Engineer: The target is the mini-circle protein from the Terrabacteria group: MTQITVDEQGRPEPPAIADEPDTLLGFLNFLRATIAWKTDGLTDEQLSVSLPPSTMTLGGLLSHLAYAENFWFNSTIGRKEPIEPFLSADWEADRDYDWTSASERTGDELRALWKRSIEHSTKLIDGLLEYQPGAMEAAHGPEGRRVSLRWVLTHMIEEYARHAGHADLIRERIDGLVGE

The starting design is a 66-residue minibinder: MRVISPQEMAKKYLFILLLPRKSERLRALEAEIAAAQTEEERRQWRMIYRIVRRWPGDGGDDAAAQ

The two are predicted to dock like this:
């Protein structure tokens, strides 16, 4: 049987019965698909809309999630240097560079950055799950701040779910699109 | 005959959804429909195609969006 389950918006649903990695990745991928849906079709101007007094925008969200993907999977688990533009960023000059740098990019560039970050994450995760015994619980990261792949997957679900709620309200403000 | 697993299909579909343009997503789905090795897989990609066609996207005619 080759069926996947999709919801009425066409998002791939998490498997209801699966092992731990497939379950956690299913939820993460559903939320990734939700962000793709909530940011779909918007112009550069629309990606810059906020809900005052918050300055959060959907464009900033795409950049921030690209950074979170890269920081947790690529750098923390994988021990690799960040991808650009995060590698070259002056984080001391701007601690919110991941958010604020979105204004330097078009919507197409932001979507491409986010997609590329997910590609790096996916390659890392697939490699660990295929080749490392005990991949879900193995300790990663710098000494004094070690985390497991299980922890990072769970944290990224939390990260995406919170921001999906932000995206719901911002998108509704832009053009009235609703749904979760 | 090569039968795609649900996990492989779901991953392939996620990366199709991440393509920035609606026209790119639809072309990728058309390619999956054409390449499907079972009728069940082909039917599933056709259903997905109809749903993705309805996303807001760039208005359905990508060549005219410029």
């Amino acid at each position: 049987m080759t069926q996947i389950t999709v919801d009425e918006q066409g998002r791939p649903e998490p498997p209801a019965i699966a092992d731990e990695p497939d379950t956690l990745l299913g939820f993460l991928n559903f939320l990734r698909a939700t962000i793709a849906w909530k940011t779909d079709g918007l112009t550069d101007e629309q990606l810059s809309v906020s809900l005052p007094p918050s300055t959060m925008t959907l464009g900033g969200l795409l950049s921030h999630l690209a950074y979170a993907e890269n920081f947790w999977f690529n750098s923390t688990i994988g021990r690799k240097e960040p991808i650009e533009p995060f590698l070259s960023a002056d984080w001391e000059a701007d601690r919110d560079y991941d958010w604020t740098s979105a204004s330097e990019r078009t919507g197409d560039e932001l979507r491409a950055l986010w997609k590329r970050s997910i590609e790096h994450s996916t390659k890392l995760i697939d490699g660990l799950l295929e080749y490392q015994p005990g991949a879900m619980e193995a300790a990663h990261g710098p000494e004094g701040r070690r985390v497991s792949l299980r922890w990072v997957l769970t944290h990224m679900i939390e990260e995406y779910a919170r921001h999906a709620g932000h995206a719901d309200l911002i998108r509704e403000r832009i053009d009235g699109l609703v749904g979760e | 005959m090569r039968v795609i697993s649900p996990q492989e299909m779901a991953k392939k579909y996620l990366f199709i959804l991440l393509l920035p343009r609606k026209s790119e997503r639809l072309r990728a789905l058309e390619a999956e429909i054409a390449a499907a090795q079972t009728e069940e897989e082909r039917r599933q990609w056709r259903m997905i195609y109809r749903i993705v066609r309805r996303w807001p996207g760039d208005g359905g005619d990508d060549a005219a969006a410029q």

How does it sit?

Analyst: The structures are computed rather than measured, so every effect on binding is a prediction too. The binder's first helix lays Leu14, Phe15 and Leu18 against target helices, while its Lys11 pairs with target Asp126. The binder's short strand and third helix meet the target's N-terminal stretch, and binder Trp55 rests on target Ala36, Trp37 and Asp40.

Engineer: What happens with tyrosine in place of the binder's Pro20?

Analyst: That variant scores below the start, which remains the running best. This loop proline only grazes target Arg111. With tyrosine, the binder cannot be placed reliably, so contacts offer no explanation, though proline's rigidity may help shape the loop.

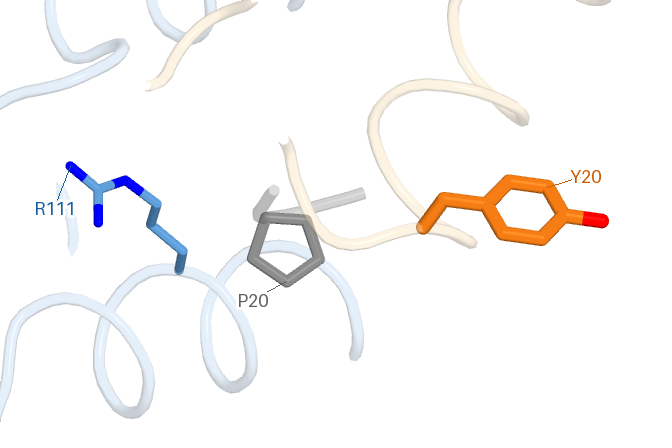
Tyrosine (orange) in place of Pro20 (gray) near target Arg111 (blue), with the variant laid onto the earlier pose. The close-ups each come from a single predicted structure, whose polar contacts are dashed; some don't hold up in repeat predictions, and the text doesn't count them.

Engineer: And aspartate in place of Leu19?

Analyst: It scores above the start and becomes the running best. Leucine in this binder loop hardly reaches target Lys115, whereas aspartate forms a salt bridge with it, the likely source of the gain. Nearby, the backbone of binder Leu17 gains a hydrogen bond to target Arg111, although binder Arg25 comes close to that same positive residue and binder Arg21 loses its bridge to target Asp108.

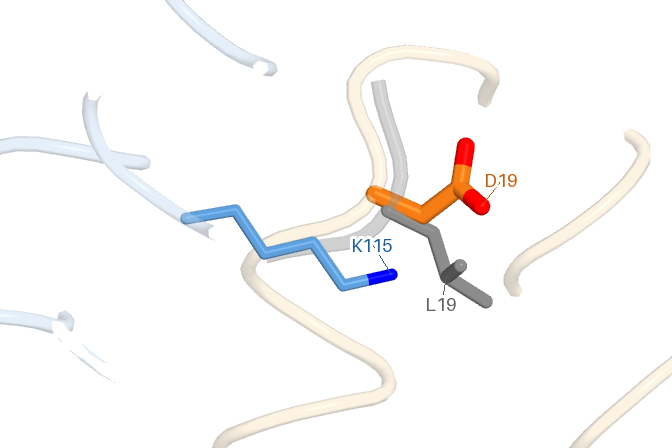
Aspartate in place of Leu19, beside target Lys115.

Engineer: What about asparagine in place of Phe15?

Analyst: The variant falls far below the running best. From the first helix, phenylalanine covers target Ile118, Glu119 and Thr122. No dependable pose emerges with asparagine, but a small polar amide is presumably a poor replacement for that broad hydrophobic ring.

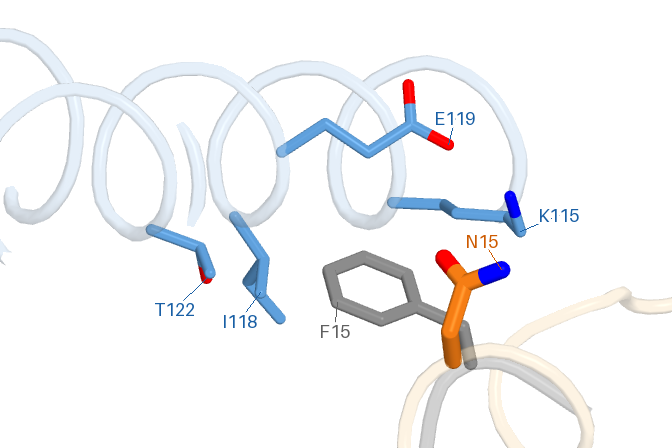
Asparagine in place of Phe15, with target Lys115, Ile118, Glu119 and Thr122.

Engineer: How does isoleucine in place of Tyr13 fare?

Analyst: It scores above the running best and is carried forward. Tyrosine lies against target Val6, Gly10 and Pro12 and hydrogen-bonds to the Gly10 backbone. Isoleucine keeps only Pro12, but its neighbours on the first helix gain contacts: Ala10 with target Pro12, and Leu17 with target Arg11. The smaller side chain may let the helix settle closer to this target loop.

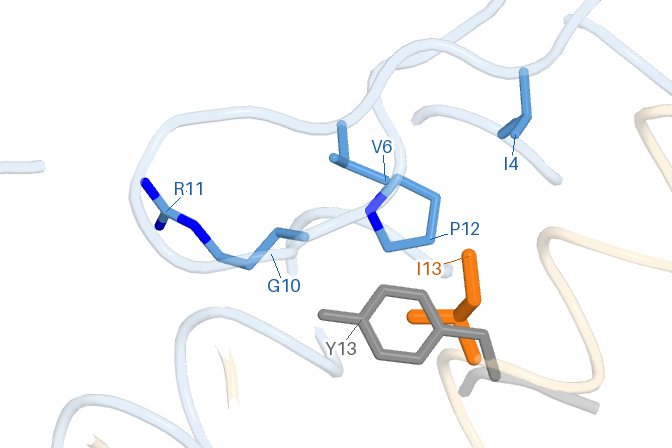
Isoleucine in place of Tyr13, with target Val6, Gly10, Arg11 and Pro12.

Engineer: Glycine in place of Ala10?

Analyst: The two score about level, so alanine stays. Its methyl group rests on target Pro12, while glycine only skims target Ile4 and Pro12, and binder Leu17 loses touch with target Arg11. Those small contacts appear dispensable, so they may not be the whole explanation for Ile13's advantage.

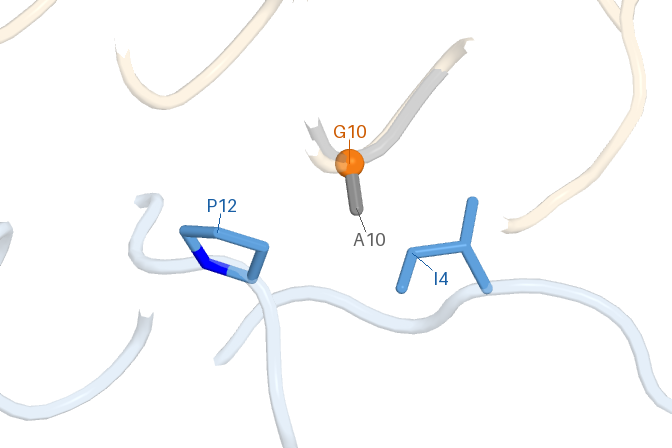
Glycine in place of Ala10, near target Ile4 and Pro12.

Engineer: What does leucine in place of Phe15 do?

Analyst: It scores below the running best. Leucine merely brushes target Lys115 and Glu119, giving up the ring's fit against Ile118, Glu119 and Thr122. Elsewhere, binder Pro20 meets target Asp108, and binder Glu40 loses a hydrogen bond to target Gln3. Hydrophobic character alone seems insufficient without phenylalanine's reach and shape.

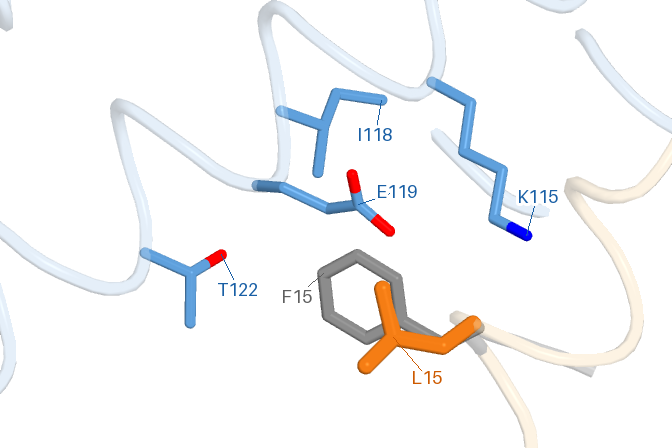
Leucine in place of Phe15, with target Lys115, Ile118, Glu119 and Thr122.

Engineer: And tyrosine in place of Leu17?

Analyst: That scores far below the running best. On the first helix, leucine leans against target Arg11; tyrosine instead contacts target Gly10 and hydrogen-bonds to its backbone. Binder Val3 and Met47 gain contacts, but the bridge from binder Asp19 to target Lys115 disappears. Accommodating the larger ring may shift the binder unfavorably.

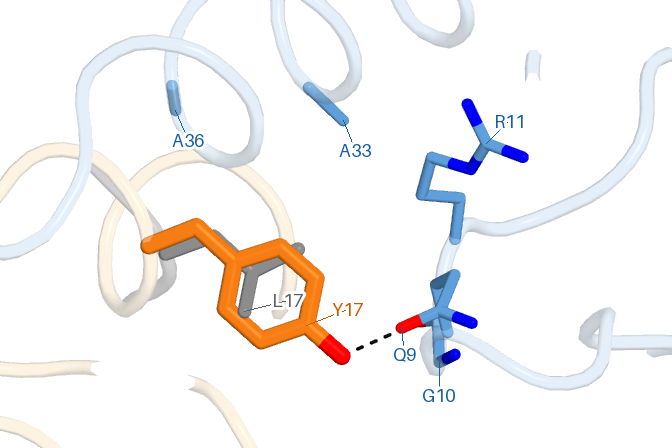
Tyrosine in place of Leu17, with target Gly10, Arg11, Ala33 and Ala36.

Engineer: How about lysine in place of Met9?

Analyst: There is essentially no change, and methionine is retained. Both residues touch target Ile4 from the first helix. Lysine also reaches target Thr2 and hydrogen-bonds to its backbone, and binder Ile13 picks up target Ile4. The added contacts bring no clear predicted benefit.

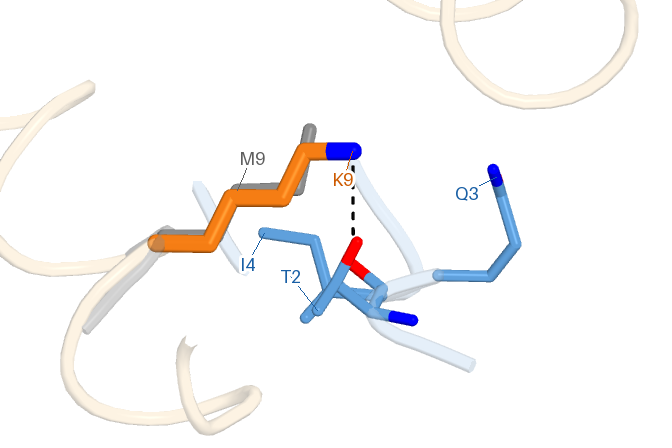
Lysine in place of Met9, near target Thr2, Gln3 and Ile4.

Engineer: What comes of aspartate in place of Leu17?

Analyst: It lands far below the running best. Leucine's contact with target Arg11 gives way to glancing touches around that loop and with target Ala33, Ala36 and Arg111. Binder Ala10, Glu40 and Ile51 lose contacts too, although Trp55 gains against target Gln9. A short, charged side chain probably pays to shed water here and gets little in return.

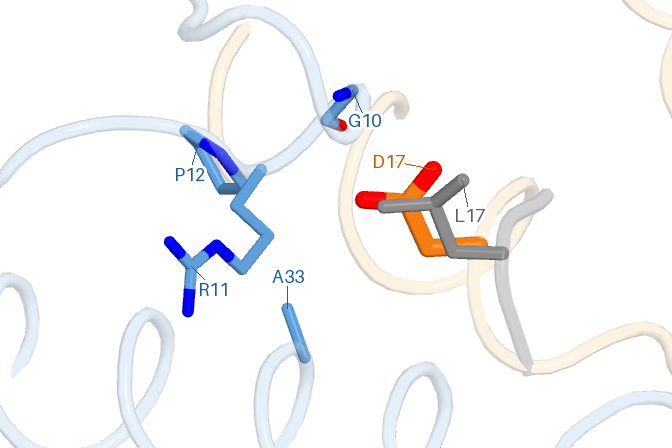
Aspartate in place of Leu17, with target Gly10, Arg11, Pro12 and Ala33.

Engineer: Tyrosine in place of Pro56?

Analyst: This variant scores below the running best. The loop proline lightly touches target Asp40 and Gly41. Tyrosine presses more fully against Asp40, but the backbone of binder Gly57 loses its hydrogen bond to that residue, and binder Leu17 leaves target Arg11. Proline may hold the loop in a shape that supports the bond.

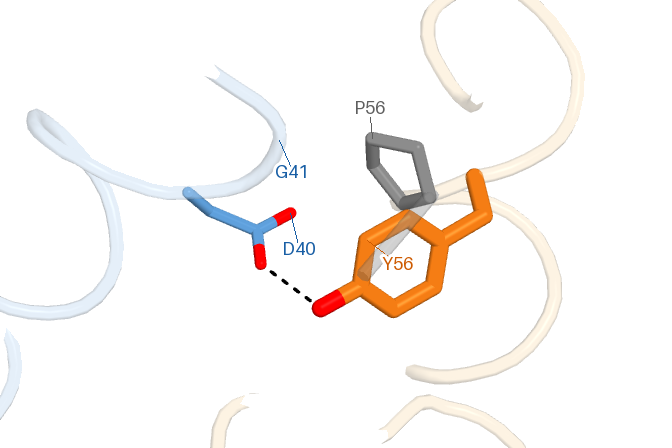
Tyrosine in place of Pro56, beside target Asp40 and Gly41.

Engineer: What about tryptophan in place of Phe15?

Analyst: It comes in below the running best. The larger ring contacts target Lys115 and Glu119 but gives up Ile118 and Thr122. Binder Lys11 also loses target Thr122, and binder Glu40 its bond to target Gln3. Taken with asparagine and leucine, this suggests a patch suited to phenylalanine's particular size and shape.

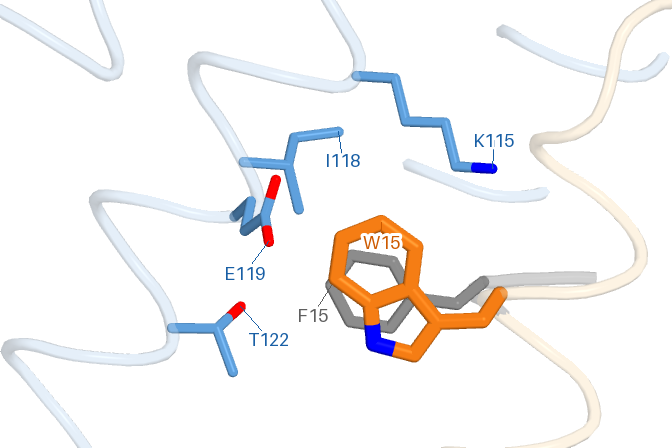
Tryptophan in place of Phe15, with target Lys115, Ile118, Glu119 and Thr122.

Engineer: And phenylalanine in place of Leu14?

Analyst: The substitution scores below the running best. Phenylalanine keeps leucine's contacts with target Asn29, Arg32 and Ala33 and adds Ile118. However, binder Lys11 parts from target Thr122, binder Phe15 from target Glu119, and binder Asp19 from target Lys115. The extra bulk may lever the first helix away from those partners.

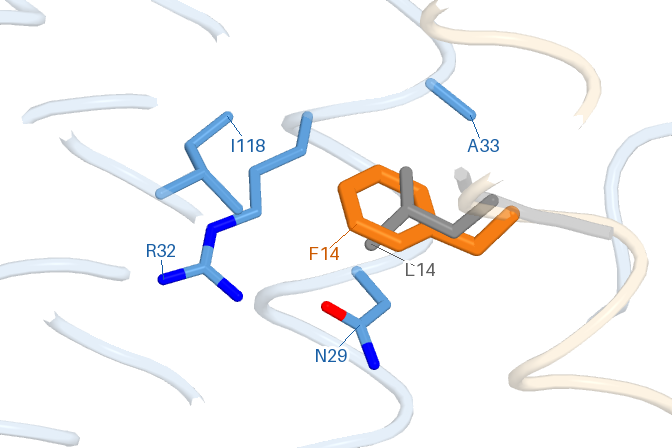
Phenylalanine in place of Leu14, with target Asn29, Arg32, Ala33 and Ile118.

Engineer: How does lysine in place of Glu40 compare?

Analyst: It roughly ties the running best, which keeps glutamate. From the third helix, glutamate touches and hydrogen-bonds to target Gln3, while lysine finds no lasting partner. That polar contact seems to contribute little, perhaps because water serves about as well.

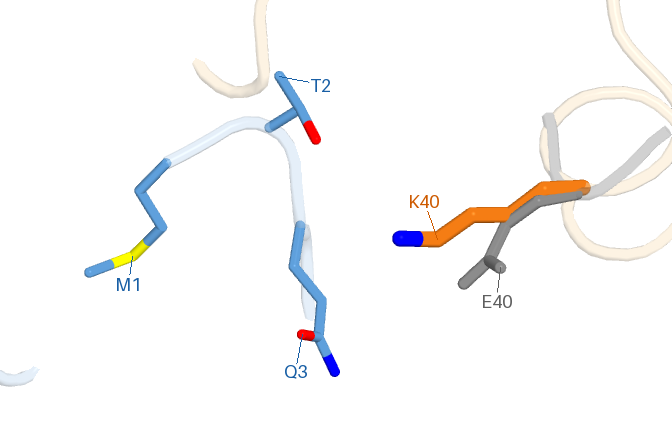
Lysine in place of Glu40, near target Met1, Thr2 and Gln3.

Engineer: What happens with isoleucine in place of Ser5?

Analyst: It scores above the running best and takes its place. Serine, in the binder's strand, has no consistent target contact. Isoleucine nestles against target Ile4 and Val6, and backbone hydrogen bonds now join binder Ile5 to target Ile4 and binder Val3 to target Val6. Binder Arg2 also meets target Thr5 and forms a salt bridge with target Glu13, while binder Met9 and Glu40 lose contacts. Isoleucine is beta-branched and favors extended backbones, so it plausibly encourages the strands to pair while covering hydrophobic side chains.

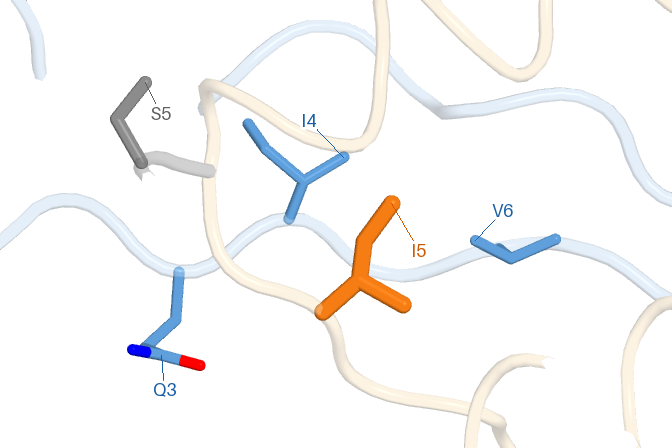
Isoleucine in place of Ser5 near target Gln3, Ile4 and Val6, with the old binder laid onto the new pose.

Engineer: Glutamate in place of Leu18?

Analyst: That drops far below the running best. Leucine, on the first helix, fits against target Trp114, Lys115 and Ile118. Glutamate loses Trp114 and shows no salt bridge to Lys115. Binder Leu14 and Phe15 gain contacts, but binder Arg2 and Lys11 lose their salt bridges, and Gln7 its hydrogen bond to target Thr2. Putting a charge into this largely hydrophobic site is probably costly, even with a lysine nearby.

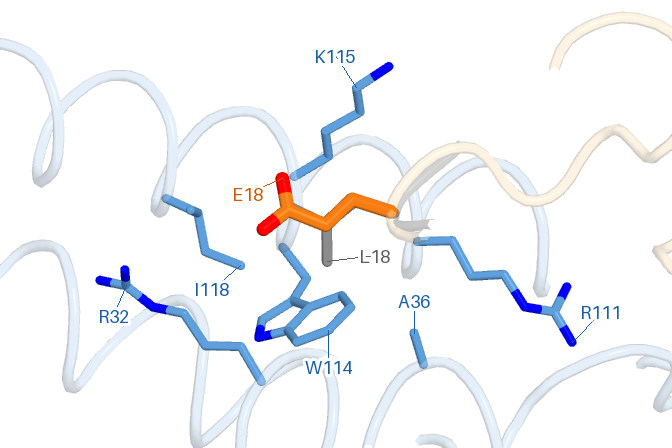
Glutamate in place of Leu18, with target Arg111, Trp114, Lys115 and Ile118.

Engineer: What does isoleucine in place of Arg21 do?

Analyst: It scores about the same, so arginine stays. In the running best, this loop residue again forms a salt bridge with target Asp108. Isoleucine scarcely reaches that aspartate, and binder Pro20 loses contact with it too. The bridge appears to matter little.

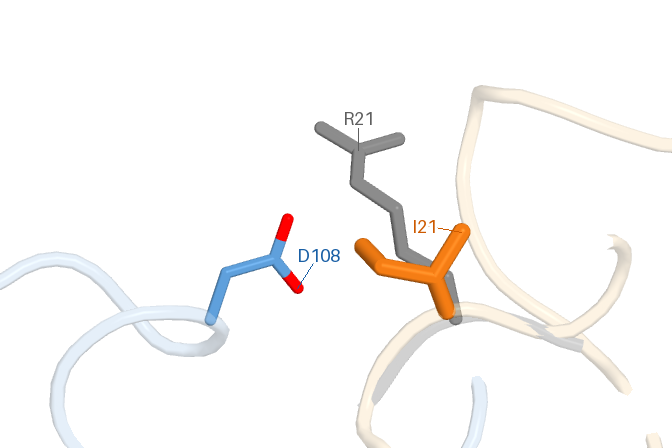
Isoleucine in place of Arg21, beside target Asp108.

Engineer: And glutamate in place of Arg2?

Analyst: The variant is on a par with the running best and is not carried forward. Arginine, just before the binder's strand, touches target Thr5 and pairs with target Glu13. Glutamate holds neither, which suggests that the gain with Ile5 owes more to strand pairing and hydrophobic contact than to this charge pair.

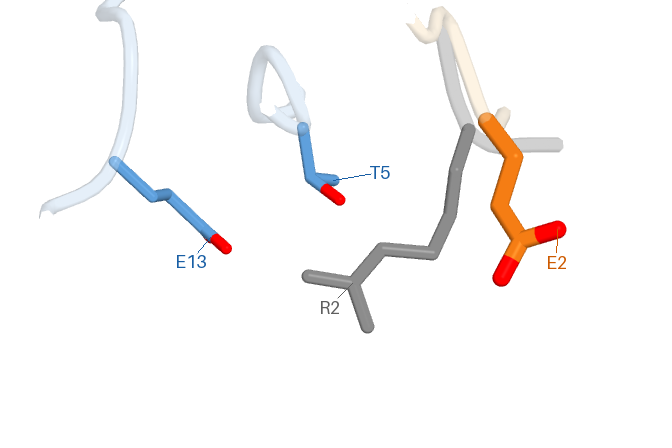
Glutamate in place of Arg2, near target Thr5 and Glu13.

Engineer: How about leucine in place of Asp19?

Analyst: Restoring the starting residue scores below the running best. Leucine lies against target Lys115 but cannot make aspartate's salt bridge. Binder Arg2, Pro20 and Pro56 also lose contacts. The swap favors aspartate in both directions, supporting the idea that a negative charge suits this loop position.

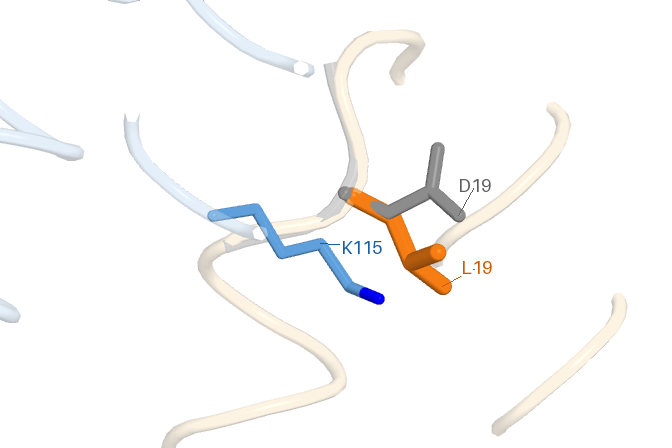
Leucine in place of Asp19, beside target Lys115.

Engineer: Which design is best overall?

Analyst: The one carrying isoleucine in place of Ser5, isoleucine in place of Tyr13 and aspartate in place of Leu19. It scores far above the start, and its interface is predicted with confidence. Its sequence is: MRVIIPQEMAKKILFILLDPRKSERLRALEAEIAAAQTEEERRQWRMIYRIVRRWPGDGGDDAAAQ

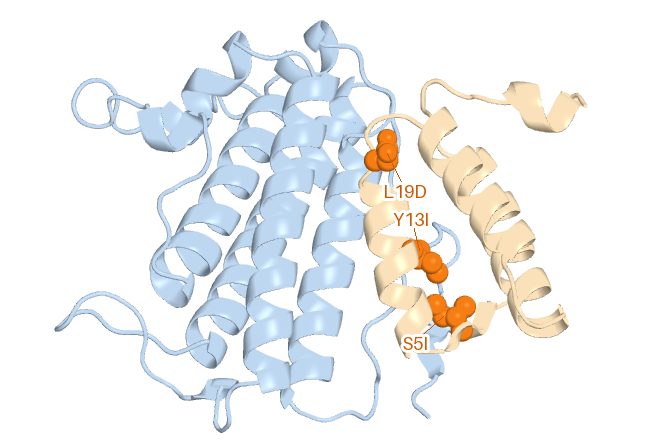
The whole final complex, with the target pale blue, the binder pale orange and the side chains that differ from the start as orange spheres.

Engineer: So what does this target want from a binder?

Analyst: The predictions favor a closely fitted hydrophobic face on the binder's first helix. That means Leu14 against target Asn29, Arg32 and Ala33, Phe15 across target Ile118, Glu119 and Thr122, and Leu18 against target Trp114, with leucine at position 17 and isoleucine over tyrosine at 13. Beyond that face, they favor binder Asp19 opposite target Lys115, and Ile5 in a strand paired with target Ile4 and Val6. Proline is preferred to tyrosine at binder positions 20 and 56.

Binder positions 2, 9, 10, 21 and 40 tolerate the substitutions tried. The changes predicted to hurt most are acidic side chains at 17 or 18, asparagine at 15 and tyrosine at 17. Extra bulk at 14 or 15 is also best avoided, since the new contacts appear to come at the expense of neighbouring ones.